# Design review: a nanobody against a bacterial DUF3892 protein

The starting design was a 115-residue nanobody modelled against a helix and neighbouring strands of a bacterial DUF3892 domain-containing protein. All structures described here, and all gains, losses and ties in binding, were computed rather than measured.

Target sequence: MANTAQIQCINKTNRYSAHDRISHVGGTYPSRWKLTQEEAIAAIESGQWQFYVSVGGQTAWVIVARSSAGNKYLKTQNDGEQPNNLLSLPECP

Starting nanobody: QLQLVESGGGLVQAGGSMRLSCAASRNIANDLVGWHRQAPGKQRELVAKIYPDYIGYADSVKGRFTISRDNTKNTVYLQMNSLKVEDTAVYYCAARDILDTDPYWGQGTQVTVSS

Structure prediction before any mutation:
């Protein structure tokens, strides 16, 4: 059974491709945490963690997507190609 | 509680190889496990890390070092090939739940590479 955590913040890069706009994701429960995007992908793919966001009062699950070139990245299941729900979150400290 | 014990360090000539072991007191198959090193006068730095289906290396060791594990022995290894004098350091094993920021650390094992 996977553990669940809310992503509450991100850090952005200076790049704009869907797969590399986000460098880190983070949250405060069960305690303050911050992972690289790659670590968060590994946590999902291992089956140990699942993540969600809350945007505009709506919850969305975070999934691992692939770009046309095959690069893995995070987005929500209700986004298009760009990870817009994640990009709407504040910057992690 | 988790105890980690590093072993396998020692003196080796440049160009040689050495294998470090990190034995855990309980199952660490689902932990983020890392090898770090600290040379005299320098900050501790990540060398390699392993998690289910994920391995990362510092640029300075890519192609020369290999991290692996044996979950039946609760042990993580660092195979170090083509050793250089600048690889001289105390090597530490660290393990944590991937969302936990407070790792457990081993005591360290000295690796000395002579020219």
């Amino acid at each position: 059974m996977a553990n669940t955590a809310q992503i509450q913040c991100i850090n952005k890069t200076n790049r704009y491709s869907a797969h590399d706009r986000i460098s880190h994701v983070g949250g405060t429960y069960p305690s303050r945490w911050k992972l690289t995007q790659e670590e968060a992908i590994a946590a999902i793919e291992s089956g140990q963690w699942q993540f969600y966001v809350s945007v505009g009062g709506q919850t969305a699950w975070v999934i691992v997507a692939r770009s046309s070139a095959g690069n893995k990245y995070l987005k929500t299941q209700n986004d298009g190609e760009q990870p817009n729900n994640l990009l709407s979150l504040p910057e992690c400290p | 509680q988790l105890q980690l014990v590093e072993s396998g360090g020692g003196l080796v000539q440049a160009g040689g190889s050495m294998r470090l072991s990190c034995a855990a007191s309980r199952n660490i198959a689902n932990d983020l496990v890392g090898w770090h090193r600290q040379a005299p006068g320098k900050q501790r730095e990540l060398v390699a890390k392993i998690y289910p289906d994920y391995i990362g290396y510092a640029d300075s060791v890519k192609g020369r070092f290999t991290i692996s594990r044996d979950n039946t022995k609760n042990t993580v290894y660092l195979q170090m090939n083509s050793l250089k004098v600048e690889d001289t350091a105390v090597y530490y094993c660290a393990a944590r739940d991937i969302l936990d920021t407070d790792p457990y650390w081993g005591q360290g094992t000295q690796v000395t590479v002579s020219s």

Residues are numbered sequentially along each chain, without an antibody scheme. The binder's CDR2 lay along the target helix: K49 formed a salt bridge with target E39, Y51 rested on target A42 and A43, P52 on target S46, and Y54 on target E39 and A42. Target Q48 hydrogen-bonded to binder Y51 and to the backbone of N30 in CDR1. In CDR3, I98 met target E39 and A43, while L99 sat against a hydrophobic patch of target W33, L35, W49 and F51.

Each candidate was made from, and compared with, the best design up to that point, called the baseline.

## CDR3 and the hydrophobic patch

The first candidate combined L99->F and T101->W. Binder L99 had occupied the hydrophobic patch, while T101 had only grazed target R32 and W33. The variant was predicted to be a far worse binder than the baseline. It had no reliable pose. Two bulky rings may have crowded the loop, but their effects could not be separated.

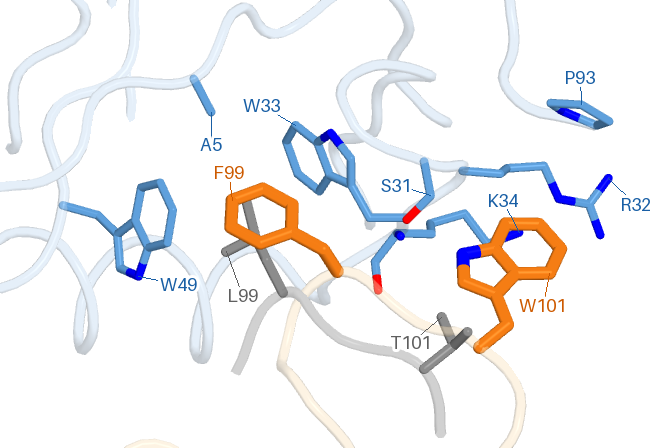
L99->F and T101->W near target R32, W33 and W49, with old side chains gray, new ones orange and target residues blue. The close-ups each come from a single predicted structure, whose polar contacts are dashed; the discussion ignores those that don't recur across predictions.

The next paired D97->I with L99->Y, replacing a binder aspartate that brushed target W49 and the same leucine on the patch. With these substitutions, the binder was expected to grip the target far worse. Again its placement was uncertain. Both candidates put an aromatic ring at position 99, suggesting limited room there, though neither tested it alone.

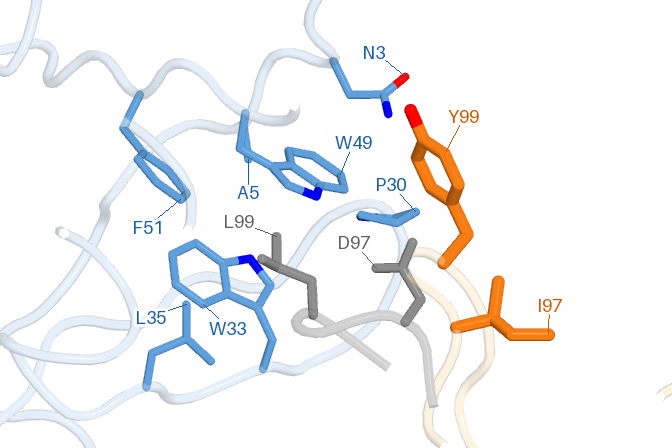
D97->I and L99->Y laid onto the baseline pose, near target W33, L35, W49 and F51.

I98->L altered the binder residue lying against target E39 and A43. With it, the modelled binder held the target about as firmly, and the starting design remained the baseline. The leucine settled on target L35 and W49, but binder N30 lost its backbone bond to target Q48, P52 left target S46, and L99 left target F51. The gains and losses may have cancelled.

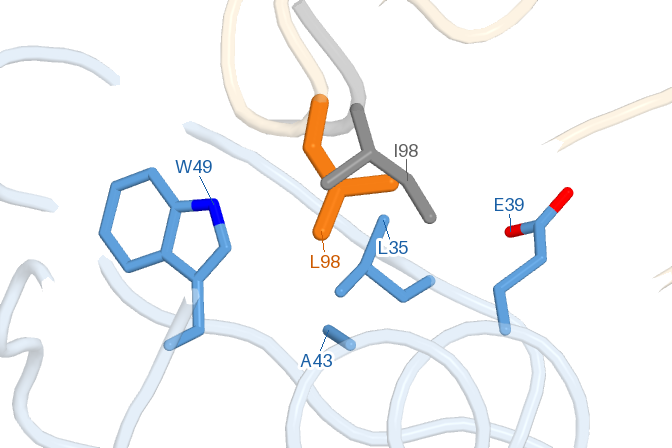
I98->L beside target L35, E39, A43 and W49.

## Along the target helix

P52->A replaced the CDR2 proline resting on target S46. It was flagged in the prediction as probably tighter than the baseline, and was carried forward. The alanine only skimmed target A42, S46 and Q48, but its surroundings shifted. Binder N30 exchanged its backbone bond to target Q48 for a side-chain one, L32 met target E39, and I98 moved off the helix onto target L35. Removing the rigid proline ring may have let the loops seat better.

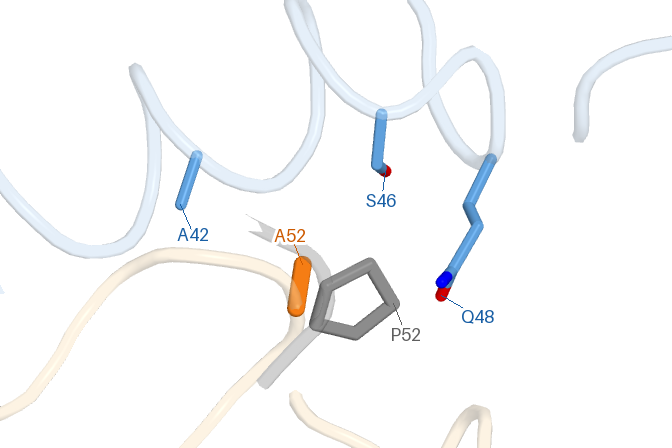
P52->A beside target A42, S46 and Q48.

I98->L was then tried on this baseline, where the isoleucine already contacted target L35 and W49. The computed result of taking it on was an improvement in binding, and it was kept. Leucine had the same two partners, so the contacts alone did not explain the gain; its branching may have fitted them better. A substitution that was neutral alongside binder P52 had become favourable alongside A52.

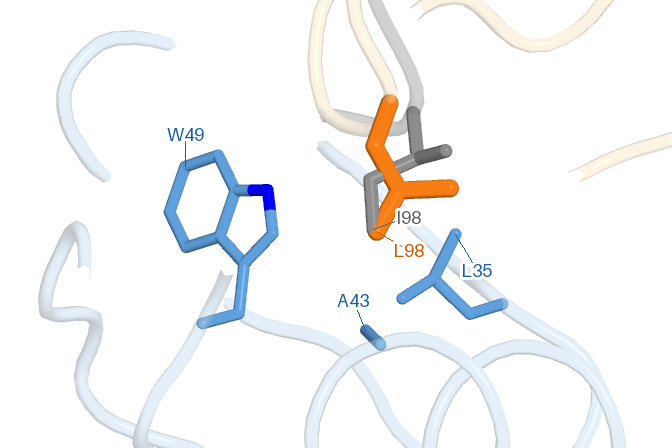
I98->L beside target L35, A43 and W49.

L32->E changed a CDR1 leucine in light contact with target E39. In a word, the prediction was worse. The new carboxylate sat close to that of target E39, making repulsion between like charges the likely cause.

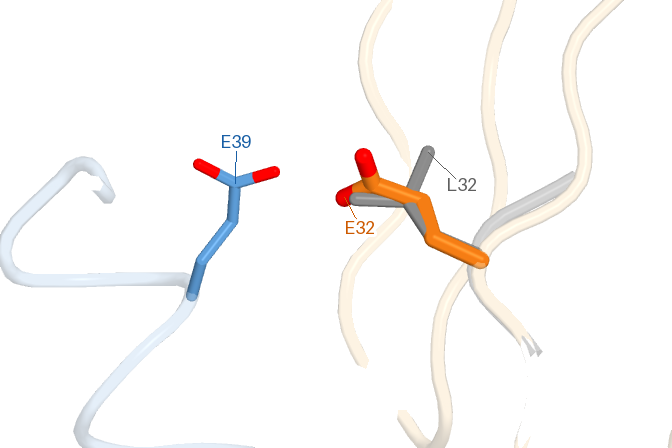
L32->E beside target E39.

## CDR3 and the target's loop edge

D97->E and D100->A came together, at two binder positions with no steady hold on the target. This variant was predicted to be a better binder than the baseline, and both substitutions were carried forward. A100 only brushed target R32, but binder T101 gained hydrogen bonds to target S31 and the backbone of target R32, and binder Y54 gained contact with target A42. The benefit plausibly came from a change in loop shape that positioned T101, though neither substitution could be credited alone.

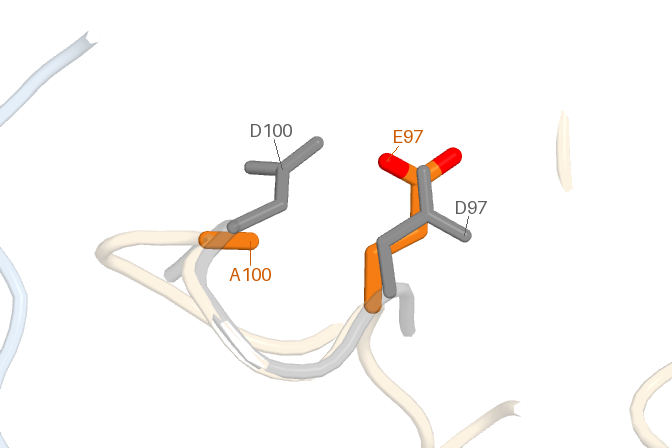
D97->E and D100->A, with no target residue close enough to be drawn.

L99->N put an amide in place of the leucine covering target W33, L35 and W49. With it, the binder was expected to grip the target worse. The asparagine contacted target P30, W33 and W49, and its backbone bonded to target S31. Binder R96 and T101 also gained bonds to the target backbone, while Y51 lost its bond to target Q48. The added hydrogen bonds apparently did not repay the cost of placing a polar group on a hydrophobic surface and giving up target L35.

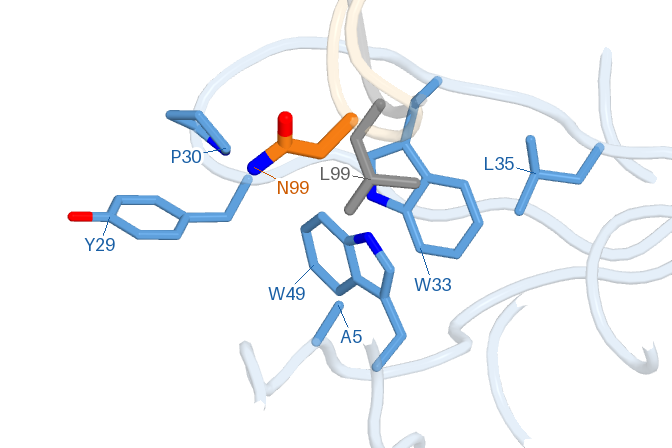
L99->N near target P30, W33, L35 and W49.

## Where the target's strands meet its helix

L32->M and L98->W changed the binder leucines lying, respectively, on target E39 and on target L35 and W49. With the pair, the modelled binder held the target far less firmly. M32 reached target L35 as well as E39. W98 left target L35 for A42 and A43, kept W49 and bonded to Q48. Binder Y51 lost those two alanines, and K49 switched its salt bridge from target E39 to E38. The indole may have displaced CDR2, although the methionine's share was unknown.

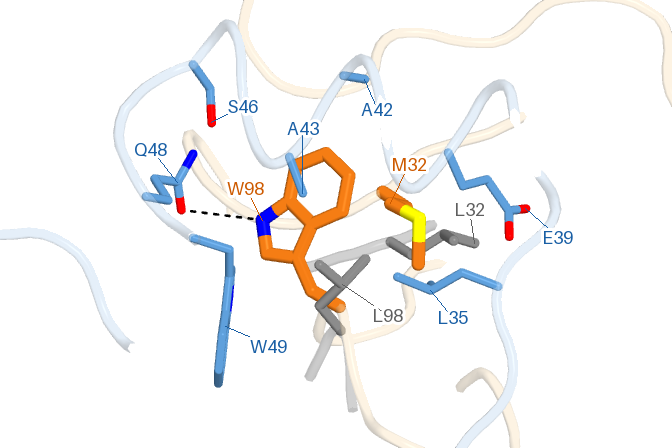
L32->M and L98->W among target L35, E39, A42, A43, Q48 and W49.

K49->E with L98->F altered the binder's salt bridge to target E39 and its contact with target L35 and W49. The prediction flagged this pair as probably far looser than the baseline. No dependable pose emerged. An acid facing target E39 and a ring in the leucine's space were both plausible causes.

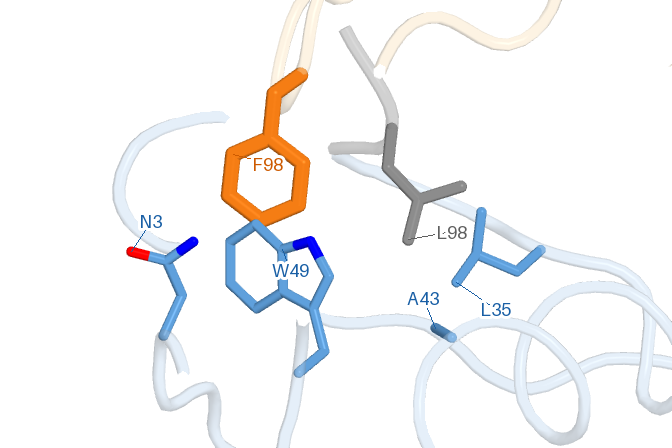
L98->F laid onto the baseline pose, near target L35, A43 and W49.

R96->G removed a CDR3 side chain that only lightly touched target K34, L35 and E39. The computed result was a large loss of binding. Glycine made no lasting contact, binder L32 came off target E39, and T101 lost both bonds to the target loop. Despite its slight contacts, the arginine may have supported the shape of CDR3 or supplied useful positive charge near target E39.

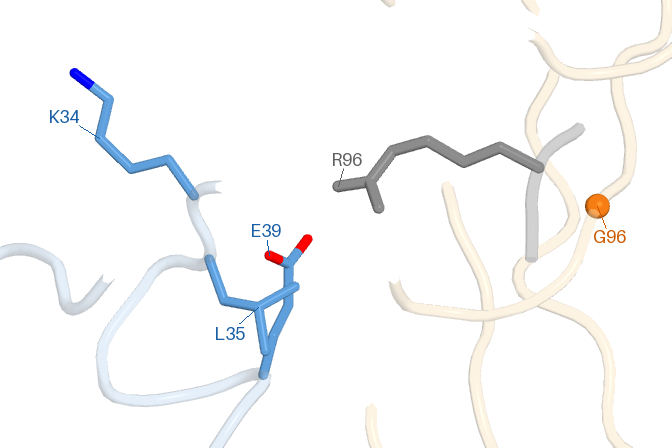
R96->G beside target K34, L35 and E39.

L98->V and T101->A shortened two binder side chains, one lying on target L35 and W49, the other bonded to target S31 and R32. The predicted outcome, in a word, was worse. Valine kept both partners, but alanine merely grazed target R32, and binder L99 lost target L35. The missing hydroxyl, the shorter reach at position 98, or both could have been responsible.

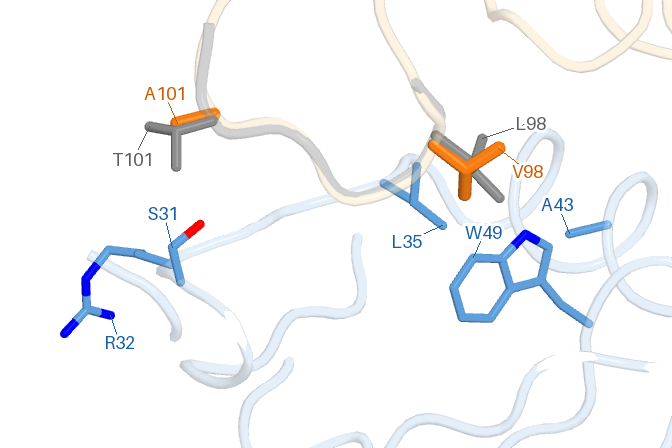
L98->V and T101->A near target S31, R32, L35 and W49.

R96->F put an aromatic ring in place of the arginine that skimmed target K34, L35 and E39. The variant was predicted to be a far worse binder than the baseline. It could not be placed reliably, leaving no contacts to interpret, but bulk alone seemed unable to stand in for arginine.

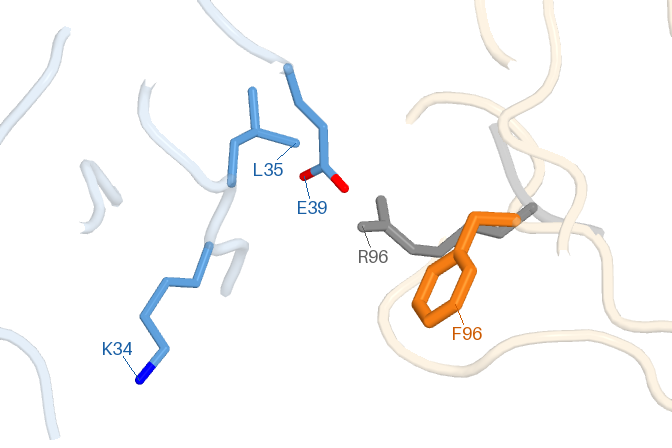
R96->F laid onto the baseline pose, beside target K34, L35 and E39.

T101->R replaced the threonine bonded to target S31 and the backbone of target R32. With it, the binder was expected to grip the target about the same, and the baseline kept threonine. The arginine only brushed target R32, and binder Y54 lost target A42. These contacts did not explain the tie, which suggested that the threonine's bonds were dispensable.

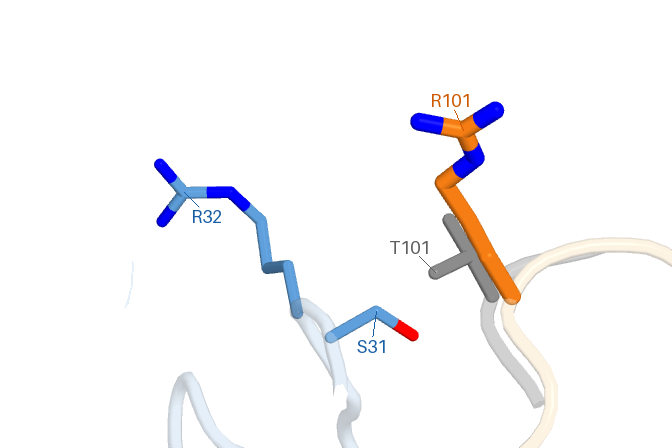
T101->R beside target S31 and R32.

L98->M exchanged the branched leucine on target L35 and W49 for an unbranched chain. With it, the modelled binder held the target less firmly. Methionine kept both partners and added target E39, while binder Y51 gained packing and a hydrogen bond with target S46. The extra contacts did not account for the decline; methionine's greater flexibility may have made it costlier to hold in place.

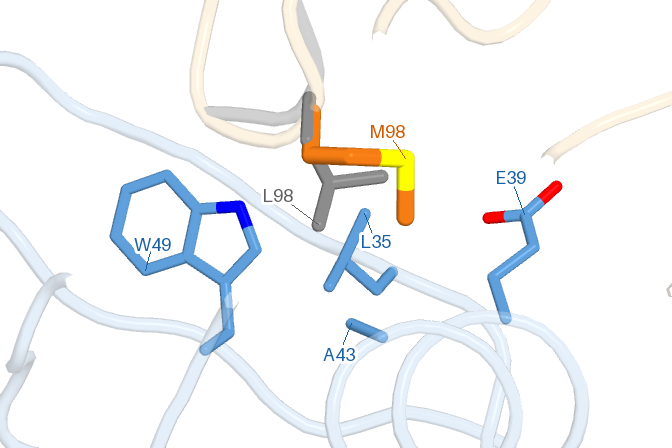
L98->M beside target L35, E39, A43 and W49.

R96->E reversed the charge of the binder residue bordering target K34, L35 and E39. It was flagged in the prediction as probably far looser than the baseline. The glutamate found no steady partner, and binder L32, Y54 and T101 lost their contacts with target E39, A42 and S31, respectively. Glycine, phenylalanine and glutamate had all fared badly here, consistent with a need for arginine's charge, its shape or both.

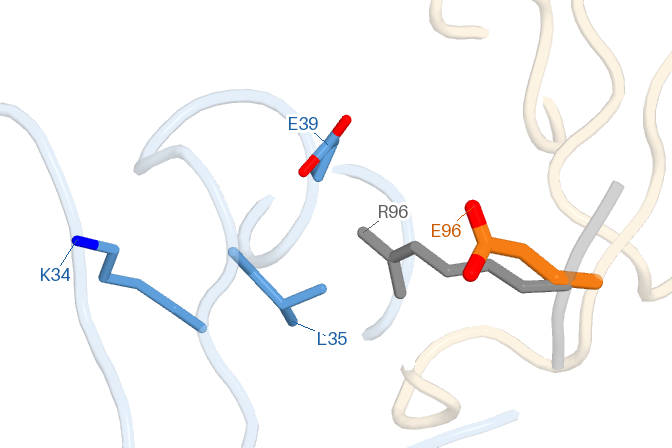
R96->E beside target K34, L35 and E39.

L98->Y placed a phenol where leucine had met target L35 and W49. The computed result of that exchange was a large loss of binding. Like tryptophan, tyrosine kept target W49 but left L35 for A42 and A43. Binder R96 gained a salt bridge with target E39, yet Y51 lost its bond to target Q48, Y54 its contact with target E39, and T101 its bond to target S31. The ring was probably too large for the leucine's site and disturbed its neighbours.

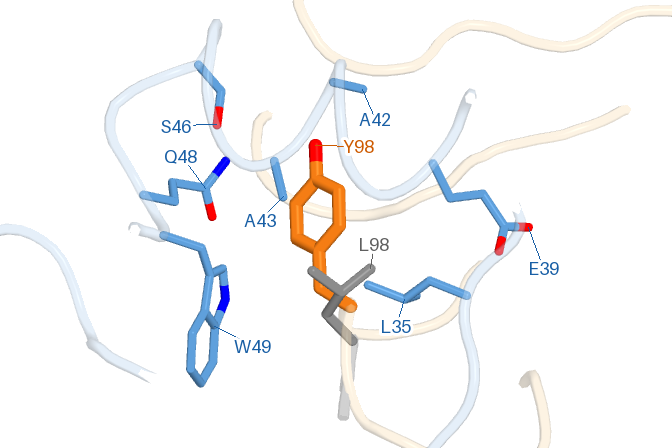
L98->Y among target L35, E39, A42, A43, Q48 and W49.

## The interface as a whole

The best design carried P52->A, D97->E, I98->L and D100->A. It was predicted to bind far better than the start, with a confidently modelled interface.

Final nanobody: QLQLVESGGGLVQAGGSMRLSCAASRNIANDLVGWHRQAPGKQRELVAKIYADYIGYADSVKGRFTISRDNTKNTVYLQMNSLKVEDTAVYYCAARELLATDPYWGQGTQVTVSS

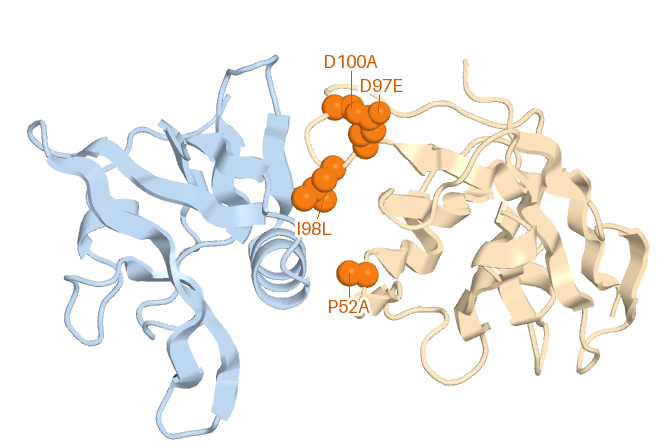
The final complex, with the target pale blue, the binder pale orange and side chains that differ from the start as orange spheres.

The predictions favored a hydrophobic centre of leucines at binder positions 98 and 99, covering target W33, L35 and W49. Along the helix, the preferred design kept binder Y51 on target A42 and A43 and Y54 on target E38, E39 and A42, with alanine rather than proline at position 52. Binder N30 and Y51 supplied hydrogen bonds to target Q48. Around target E39, the predictions favored positive or nonpolar binder residues: K49 for the salt bridge, L32 for packing, and R96 despite its slight contact. E97 and A100 were favored as a pair, and position 101 accepted threonine or arginine.

They disfavored acids near target E39, every replacement tried for binder R96, and a polar residue at position 99. Methionine and tyrosine at position 98 each fell short of leucine, and every candidate with an aromatic ring at 98 or 99 was predicted to bind far worse, although most carried a second substitution.